# Redesigning a minibinder for phosphinothricin N-acetyltransferase

The target was phosphinothricin N-acetyltransferase.

Target sequence: MEIISFGEEQFPEIAEIYRQGLETGNATFETSVPNWEHWDKSKLKHSRFAAVIDNTVVGWAALSGVSDRCVYGGVAEVSIYISNDHKGKGIGKALMSKLIEESEIHGIWTLQSGMFPENETTIALHRRAGFRIIGHREKIGKLGDTWRDTVIMERRSKTIGLN

Starting binder: SRPITPEEYEKYAEHKIDQMEWALRKAEAYAGKSPRKSELYREVAELAKEMAEAFLALLPEEEVERMYEETMAKLDELAREMRAIN

Modelled complex:
């Protein structure tokens, strides 16, 4: 398995994995996969990683802003998606490790992630990476006809943002 | 989007000073272990210092945005080289 930085060339494979996540109904409130232009604009320009096995993208991770002007701040939100066919192979751990390291180089001291509480696998992945649950949002939005809760997790770097 | 306030500029400068100090600590930690990584972290520190100075000088938002994009591209290159060492 290799972790690479990715761009537009890989986006068709990135988008397919994102679509798989949408189909689970347990990954996001989003109902459609954005095109490259919209996805690219919504994500930080750095810390964009894809996991590759046998020349096939099998997972990806990226960062986005959590508020206005957060790109100059030190807080970012994680998106991480793994192909359904490749779950349980340590891909999430490898992507998260690279994301954390790269984010610190770019001056980020706090990573946040939101997920549905039913997504136990991603919660466990985040806990193993040093995230903690900081909040539970009751029925914060609808997906289809169902009101859904979300859980917010956060990781504070122990090495940057100390002063 | 709304204009950045002087208070926000000061806050962003403080963030970049902290990043500079972090990078200098990393450079010191690698000095006896990997001279090349130590040098790369000093370059990270210099980039952070330049951004802090831009914020402290209250440069126009367009200029700060251009400098930030250039800085992110240089940090991406440094990060890639660091990964190649390990």
């Amino acid at each position: 398995m290799e972790i690479i930085s990715f761009g537009e060339e890989q986006f068709p494979e990135i988008a397919e994995i994102y679509r798989q996540g949408l189909e689970t109904g347990n990954a996001t409130f989003e109902t459609s996969v954005p095109n490259w232009e919209h996805w690219d604009k919504s994500k930080l320009k750095h810390s964009r990683f894809a996991a590759v096995i046998d020349n096939t993208v099998v997972g990806w991770a990226a960062l986005s802003g959590v508020s206005d002007r957060c790109v100059y701040g030190g807080v970012a939100e994680v998106s991480i998606y793994i192909s359904n066919d490749h779950k349980g192979k340590g891909i999430g751990k490898a992507l998260m490790s690279k994301l954390i390291e790269e984010s610190e180089i770019h001056g980020i001291w706090t990573l946040q992630s939101g997920m549905f509480p039913e997504n136990e696998t991603t919660i466990a992945l985040h806990r193993r990476a040093g995230f903690r649950i900081i909040g539970h949002r009751e029925k914060i939005g609808k997906l289809g006809d169902t009101w859904r809760d979300t859980v917010i997790m956060e990781r504070r770097s122990k090495t940057i943002g100390l002063n | 989007s709304r204009p950045i306030t002087p208070e926000e500029y000061e806050k962003y400068a403080e963030h970049k000073i902290d990043q500079m100090e972090w990078a200098l600590r990393k450079a010191e930690a690698y000095a006896g272990k990997s001279p090349r990584k130590s040098e790369l972290y000093r370059e990270v520190a210099e980039l952070a210092k330049e951004m802090a100075e831009a914020f402290l000088a209250l440069l126009p938002e367009e200029e700060v945005e251009r400098m930030y994009e250039e800085t992110m591209a240089k940090l991406d290159e440094l990060a890639r080289e660091m990964r190649a060492i390990n």

All structures and binding effects here are computed predictions, not experimental measurements.

## Trial 1: Ala79 to Leu

Ala79, in the binder's third helix, packed against the target's Ile105. With Leu installed, the binder was predicted to be inferior. No reliable pose emerged, perhaps because the larger side chain lacked room. The starting design remained the template for the next swap.

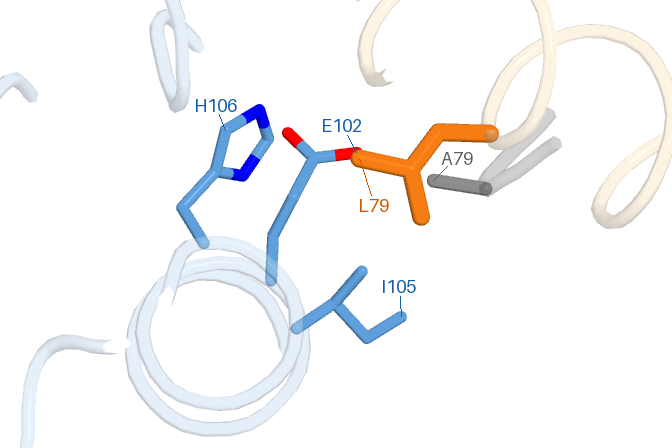
Ala79 to Leu near target Glu102, Ile105 and His106, with the old side chain gray, the new one orange and target residues blue. These views use one predicted model apiece and draw its polar contacts as dashes; the description keeps to bonds found in a majority of the models.

## Trial 2: Val64 to Ile and Asp76 to Ser

In the binder's third helix, Val64 rested on target Tyr72, while Asp76 hydrogen-bonded to target His106 but lay near the like-charged Glu102. With both swaps, predicted binding improved, and this design became the template. Ile64 still touched Tyr72, and Ser76 kept the bond to His106 without a negative charge. Relieved repulsion was a plausible reason, though this trial could not separate the swaps.

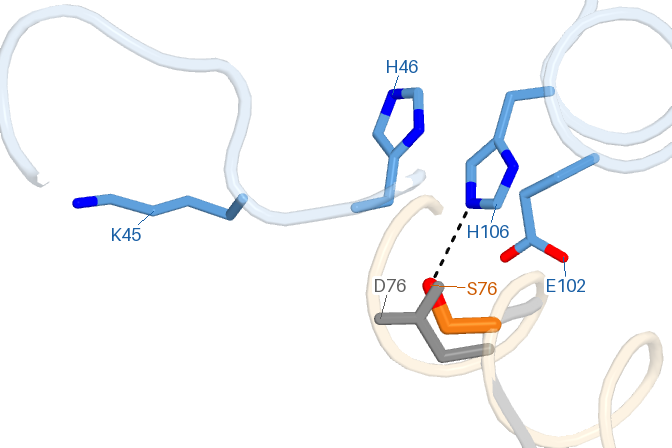
Asp76 to Ser near target His46, Glu102 and His106.

## Trial 3: His15 to Arg and Asp18 to Tyr

In the binder's first helix, His15 packed against target Trp109 and hydrogen-bonded to the backbone of Tyr72 and Gly107. Asp18 bonded to the target's backbone from Gly161 to Asn163. Incorporating both swaps sharply reduced predicted affinity and left no dependable pose. Tyrosine probably could not replace a compact carboxylate gripping that loop, but arginine may also have contributed.

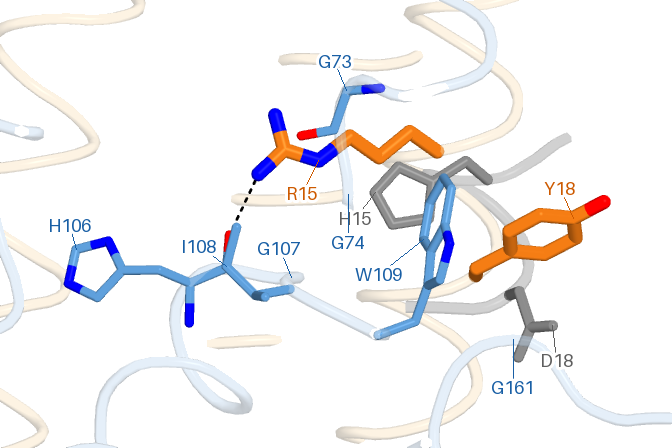
His15 to Arg and Asp18 to Tyr near target Gly107, Trp109 and Gly161.

## Trial 4: Gln19 to Leu and Ser76 to Asp

Binder Gln19, in the first helix, hydrogen-bonded to the backbone of target Ile105 and lay against Gly107 and Ile160. Binder Ser76 bonded to target His106. Modelled binding with these swaps worsened greatly, and the binder found no convincing placement. Leucine's side chain cannot hydrogen-bond, and aspartate restored a negative charge, so either could have hurt.

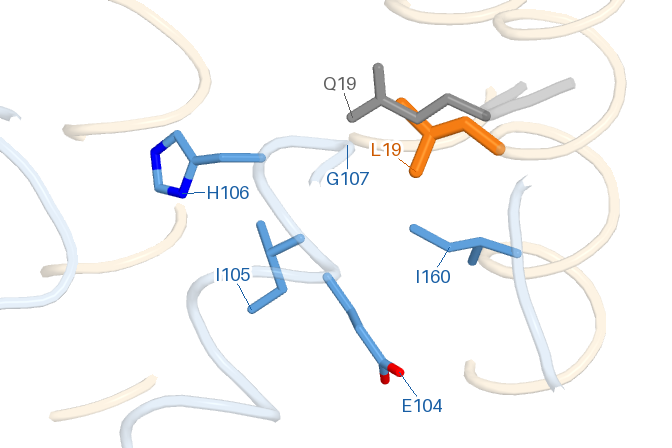
Gln19 to Leu near target Ile105, Gly107 and Ile160.

## Trial 5: Tyr12 to Val

Tyr12, in the binder's first helix, packed against target Tyr72 and Gly73. With Val installed, the binder was predicted to be far inferior. Valine only grazed target Val71, and binder Ile64 and Tyr68 also lost their hold on Tyr72. The large ring had apparently organized a cluster around that target tyrosine.

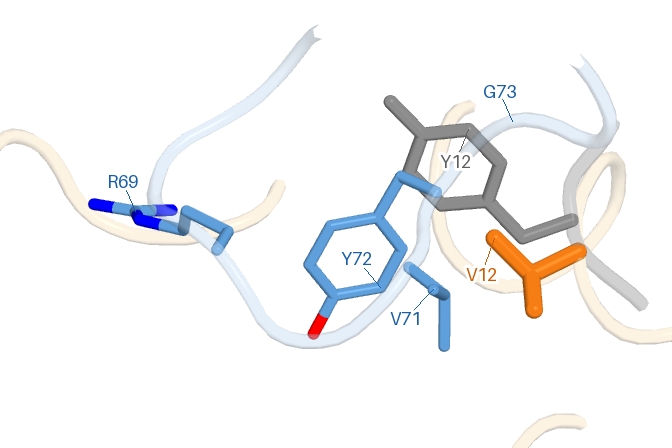
Tyr12 to Val near target Val71, Tyr72 and Gly73.

## Trial 6: Glu61 to Lys and Ala79 to Val

In the template's third helix, Glu61 formed a salt bridge with target Arg69, and Ala79 sat against target Glu102. With both swaps, computed binding weakened severely, and the pose was uncertain. Lysine could have repelled Arg69, while valine, which is bulkier than alanine and less suited to helices, could have fitted poorly. Neither was tested alone.

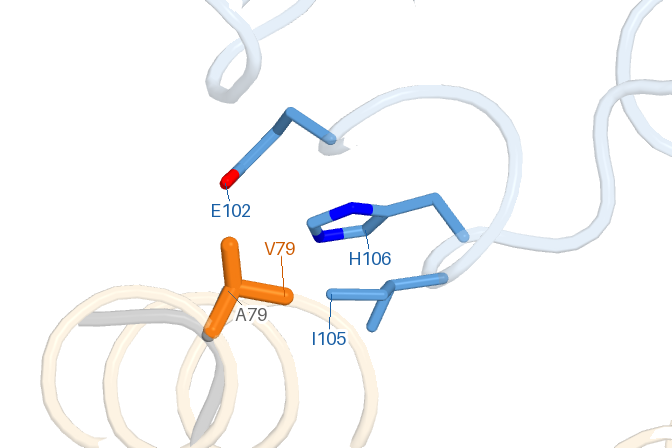
Ala79 to Val, laid onto the earlier design's pose, near target Glu102, Ile105 and His106.

## Trial 7: Gln19 to His

Binder Gln19 hydrogen-bonded to the backbone of target Ile105 and touched Gly107 and Ile160. Incorporating His boosted predicted affinity, and the swap joined the template. Histidine kept those contacts, added a backbone bond to Gly107 and packed against target His106. Its flat, polar ring seemed well suited to the backbone exposed where the target's helix ended.

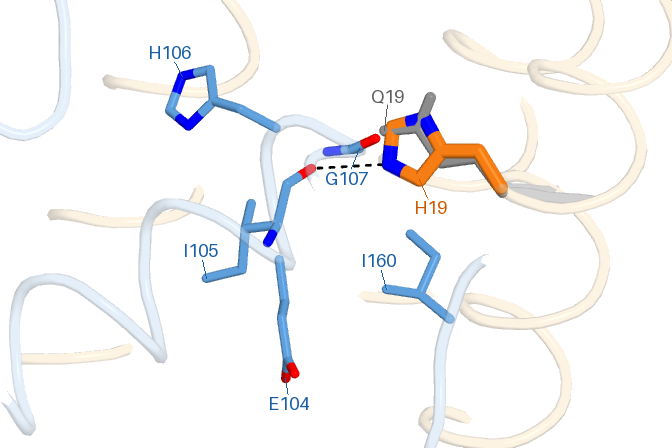
Gln19 to His near target Ile105, His106, Gly107 and Ile160.

## Trial 8: Trp22 to Phe and Phe55 to Leu

Trp22, in the binder's first helix, covered target Glu104, Ile105, Thr159 and Ile160 and hydrogen-bonded to Thr159. Phe55, in the second helix, touched target Tyr72. Predicted binding with these swaps held, and the template was unchanged. Phe22 lost the hydrogen bond and the Ile105 contact, and Leu55 had no lasting partner on the target. Those interactions appeared dispensable in this combination.

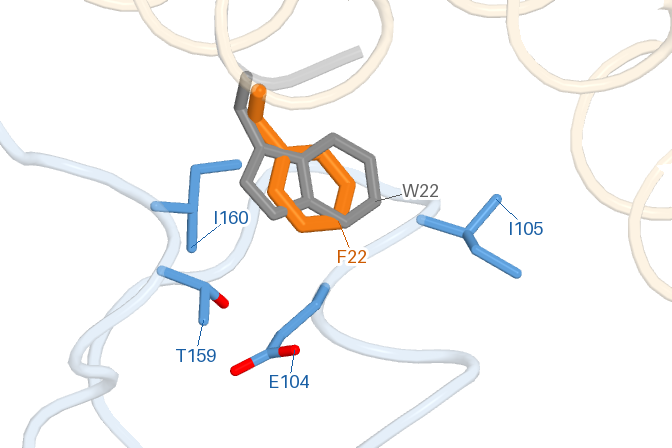
Trp22 to Phe near target Glu104, Ile105, Thr159 and Ile160.

## Trial 9: Ser76 to Asp

Binder Ser76 hydrogen-bonded to target His106 through both side chain and backbone. With Asp installed, the binder was predicted to be inferior. Aspartate touched target His46 and kept the backbone bond, but lost the side-chain bond and brought its charge near Glu102. This isolated reversal suggested that serine had supplied at least part of the gain in trial 2.

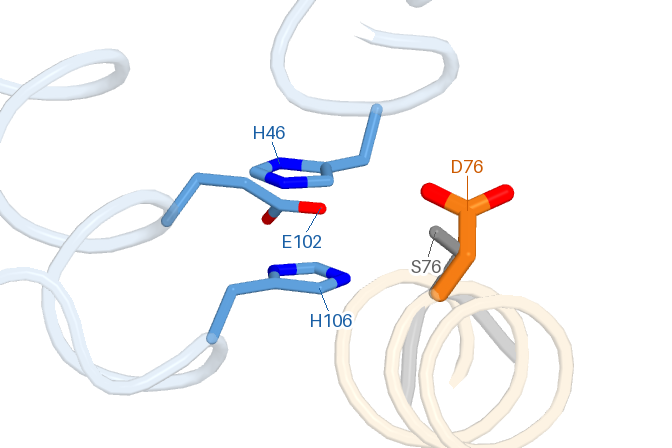
Ser76 to Asp near target His46, Glu102 and His106.

## Trial 10: Tyr68 to Phe

Tyr68, in the binder's third helix, packed against target Val71 and Tyr72 and hydrogen-bonded to the Val71 backbone. With Phe, modelled binding held steady, so the template stood. The ring kept its packing without the bond, implying that the hydroxyl added little.

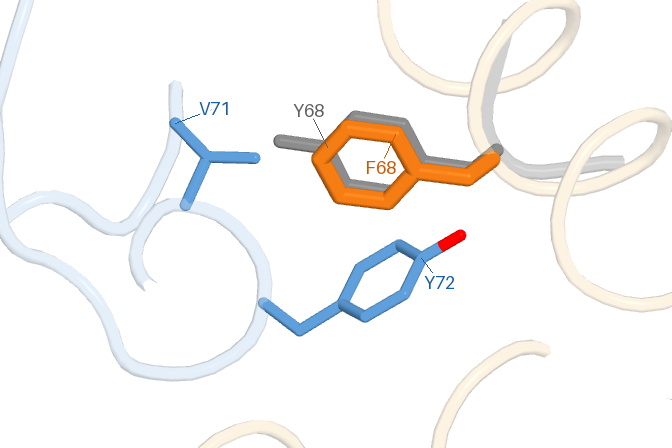
Tyr68 to Phe near target Val71 and Tyr72.

## Trial 11: Ser76 to Glu

Binder Ser76 was hydrogen-bonded to target His106 in the template. Incorporating Glu greatly reduced predicted affinity. Glutamate merely brushed target Lys45 and His106, and binder Met72 lost its backbone bond to His106. Like aspartate, it brought an acid to an apparently unfavorable spot, and its extra length probably made the fit worse.

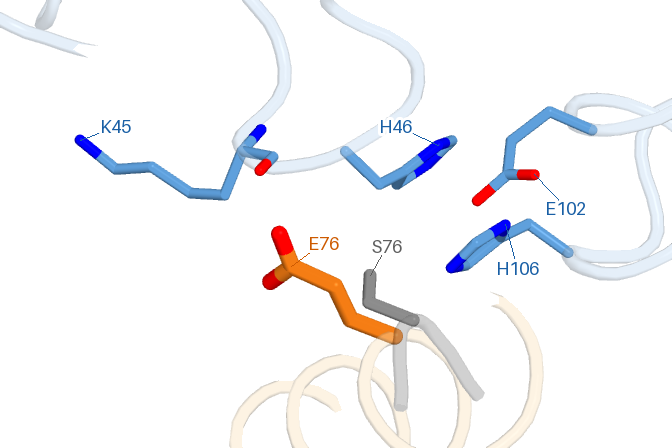
Ser76 to Glu near target Lys45, Glu102 and His106.

## Trial 12: Tyr68 to Asn

Binder Tyr68 laid its ring against target Val71 and Tyr72 and bonded to the Val71 backbone. Computed binding with Asn was about the same, and the template kept tyrosine. Asparagine touched only Tyr72, so even the ring seemed optional here, in contrast to binder Tyr12.

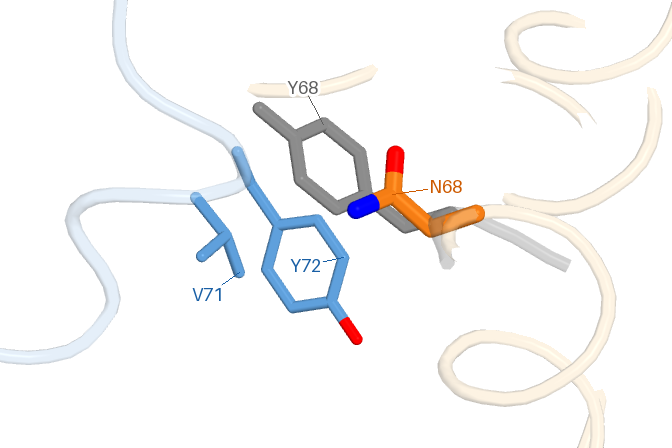
Tyr68 to Asn near target Val71 and Tyr72.

## Trial 13: Met82 to Glu

Met82, late in the binder's third helix, made only glancing contact with target Ile105. With Glu installed, the binder was predicted to be much poorer, and no trustworthy pose was found. So light a contact did not explain the loss. The new charge may have been unwelcome beside the target's glutamate-rich helix, or methionine may have supported the binder's own fold.

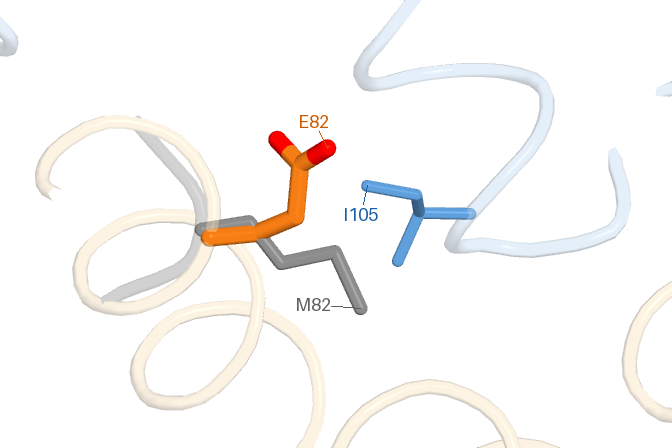
Met82 to Glu near target Ile105.

## Trial 14: Trp22 to Tyr

Binder Trp22 spanned target Glu104, Ile105, Thr159 and Ile160, with a hydrogen bond to Thr159. With Tyr, predicted binding weakened sharply. Tyrosine lost that bond and the Ile105 contact, but so had phenylalanine in trial 8, so these losses did not explain the result. Farther away, binder Arg2 and Ile4 left target Arg69, and the first helix met target Cys70. The added hydroxyl may have shifted the whole pose.

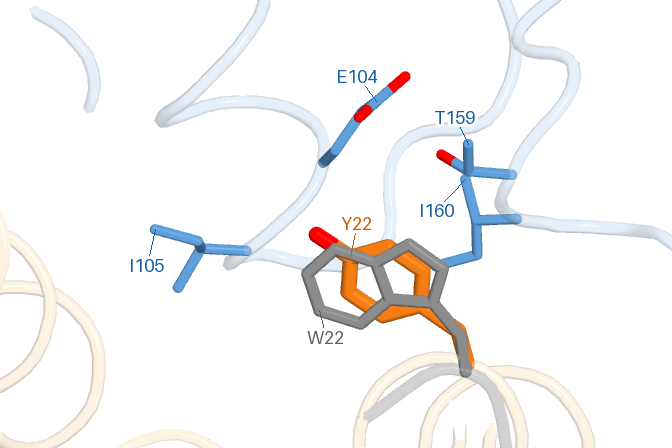
Trp22 to Tyr near target Glu104, Ile105, Thr159 and Ile160.

## Trial 15: Glu65 to Ile and Arg83 to Val

In the binder's third helix, Glu65 skimmed target Tyr72. Arg83 hydrogen-bonded to target Ser5, packed against Phe49 and formed a salt bridge with Glu102. Incorporating both swaps reduced predicted affinity. Ile65 still only skimmed Tyr72, and Val83 scarcely reached target Lys98. Giving up arginine's contacts with nothing in return may have been costly, though isoleucine could have shared the blame.

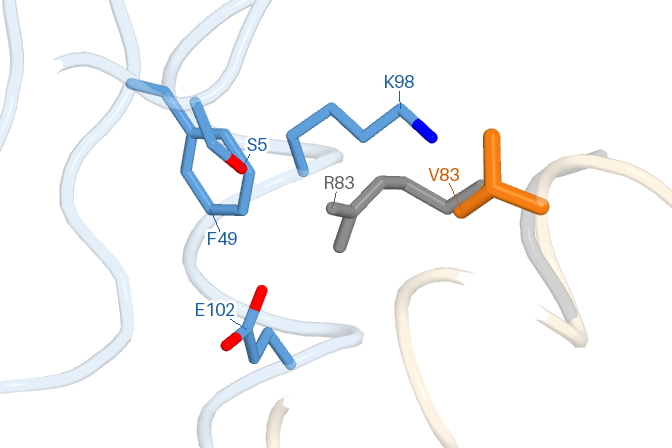
Arg83 to Val near target Ser5, Phe49, Lys98 and Glu102.

## Trial 16: Arg83 to Asp

Binder Arg83 engaged target Ser5, Phe49 and Glu102. Modelled binding with Asp improved, making this the new template. Aspartate gave up those partners and formed a salt bridge with target Lys98, despite lying near Glu101. Unlike valine, it offered a replacement charge pair, which probably helped offset the lost contacts.

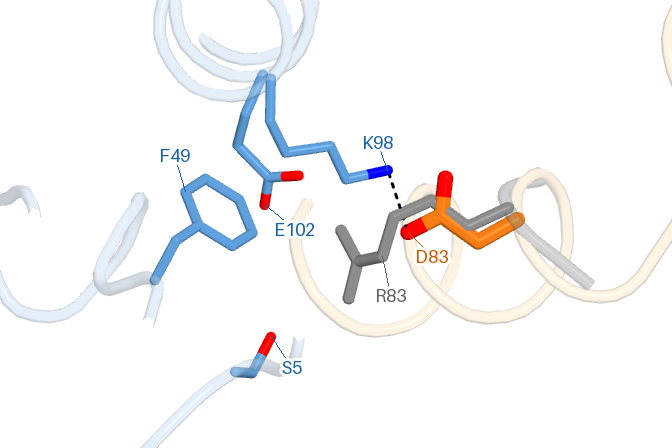
Arg83 to Asp near target Ser5, Phe49, Lys98 and Glu102.

## Trial 17: Glu21 to Asn

Glu21, in the binder's first helix, hydrogen-bonded to target Asn163. With Asn installed, the binder was predicted to be equivalent, and the swap was not kept. The shorter side chain made no persistent target contact, suggesting that the bond to the target's last residue was worth little.

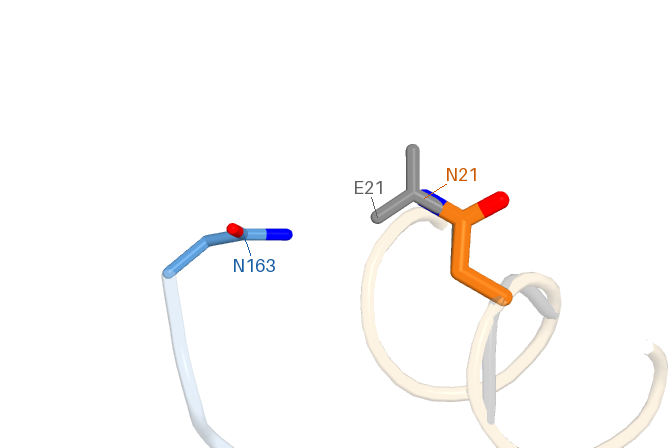
Glu21 to Asn near target Asn163.

## Trial 18: His15 to Asn

In this template, binder His15 packed against target Trp109. With Asn, computed binding held steady, and the template stayed as it was. Asparagine kept that contact and bonded to the backbone of target Tyr72, while binder Ile4 lost touch with Tyr72. A compact polar side chain seemed sufficient here.

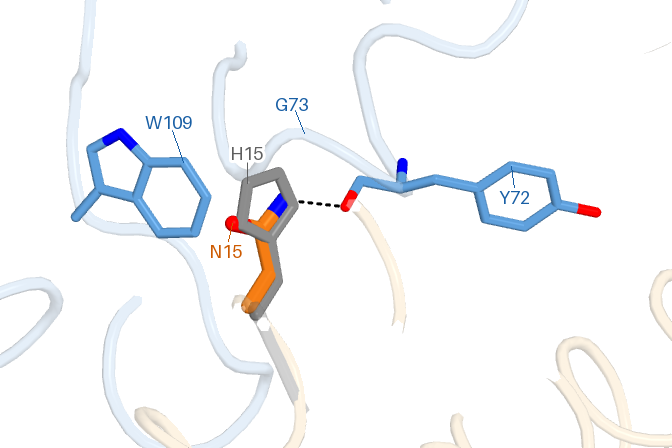
His15 to Asn near target Tyr72, Gly73 and Trp109.

## The final design

The best design came from trial 16 and carried Gln19 to His, Val64 to Ile, Asp76 to Ser and Arg83 to Asp. It was predicted to bind far better than the starting binder, with a confidently modelled interface.

Final binder: SRPITPEEYEKYAEHKIDHMEWALRKAEAYAGKSPRKSELYREVAELAKEMAEAFLALLPEEEIERMYEETMAKLSELAREMDAIN

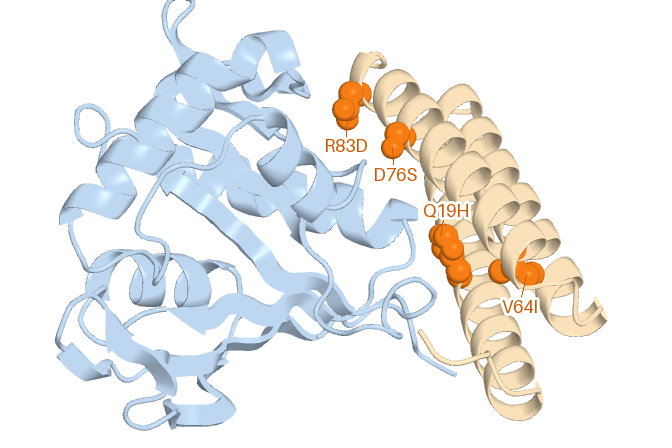
The whole final complex, with the target pale blue, the binder pale orange and side chains that differ from the start as orange spheres.

## What this target wants from a binder

Around target Ile105, His106 and Gly107, the predictions favored close-fitting side chains: histidine at binder position 19 to bond with the backbone, small neutral serine at 76 and little more than alanine at 79. At target Tyr72, they favored the large ring of binder Tyr12, with Ile64 alongside. Binder Asp18 and Trp22 held the target's terminal loop, although Asp18 was never changed alone. Farther along the binder's third helix, Asp83 paired with target Lys98, while binder Arg80 in the final model engaged Ser5 and Glu102, the former partners of Arg83.

The predictions tolerated asparagine at binder positions 15, 21 and 68, and phenylalanine at 68. They argued against acids at 76 and 82, leucine at 79, valine at 12 and tyrosine at 22. Charge was best judged locally, since the same aspartate was disfavored beside target Glu102 and favored within reach of Lys98.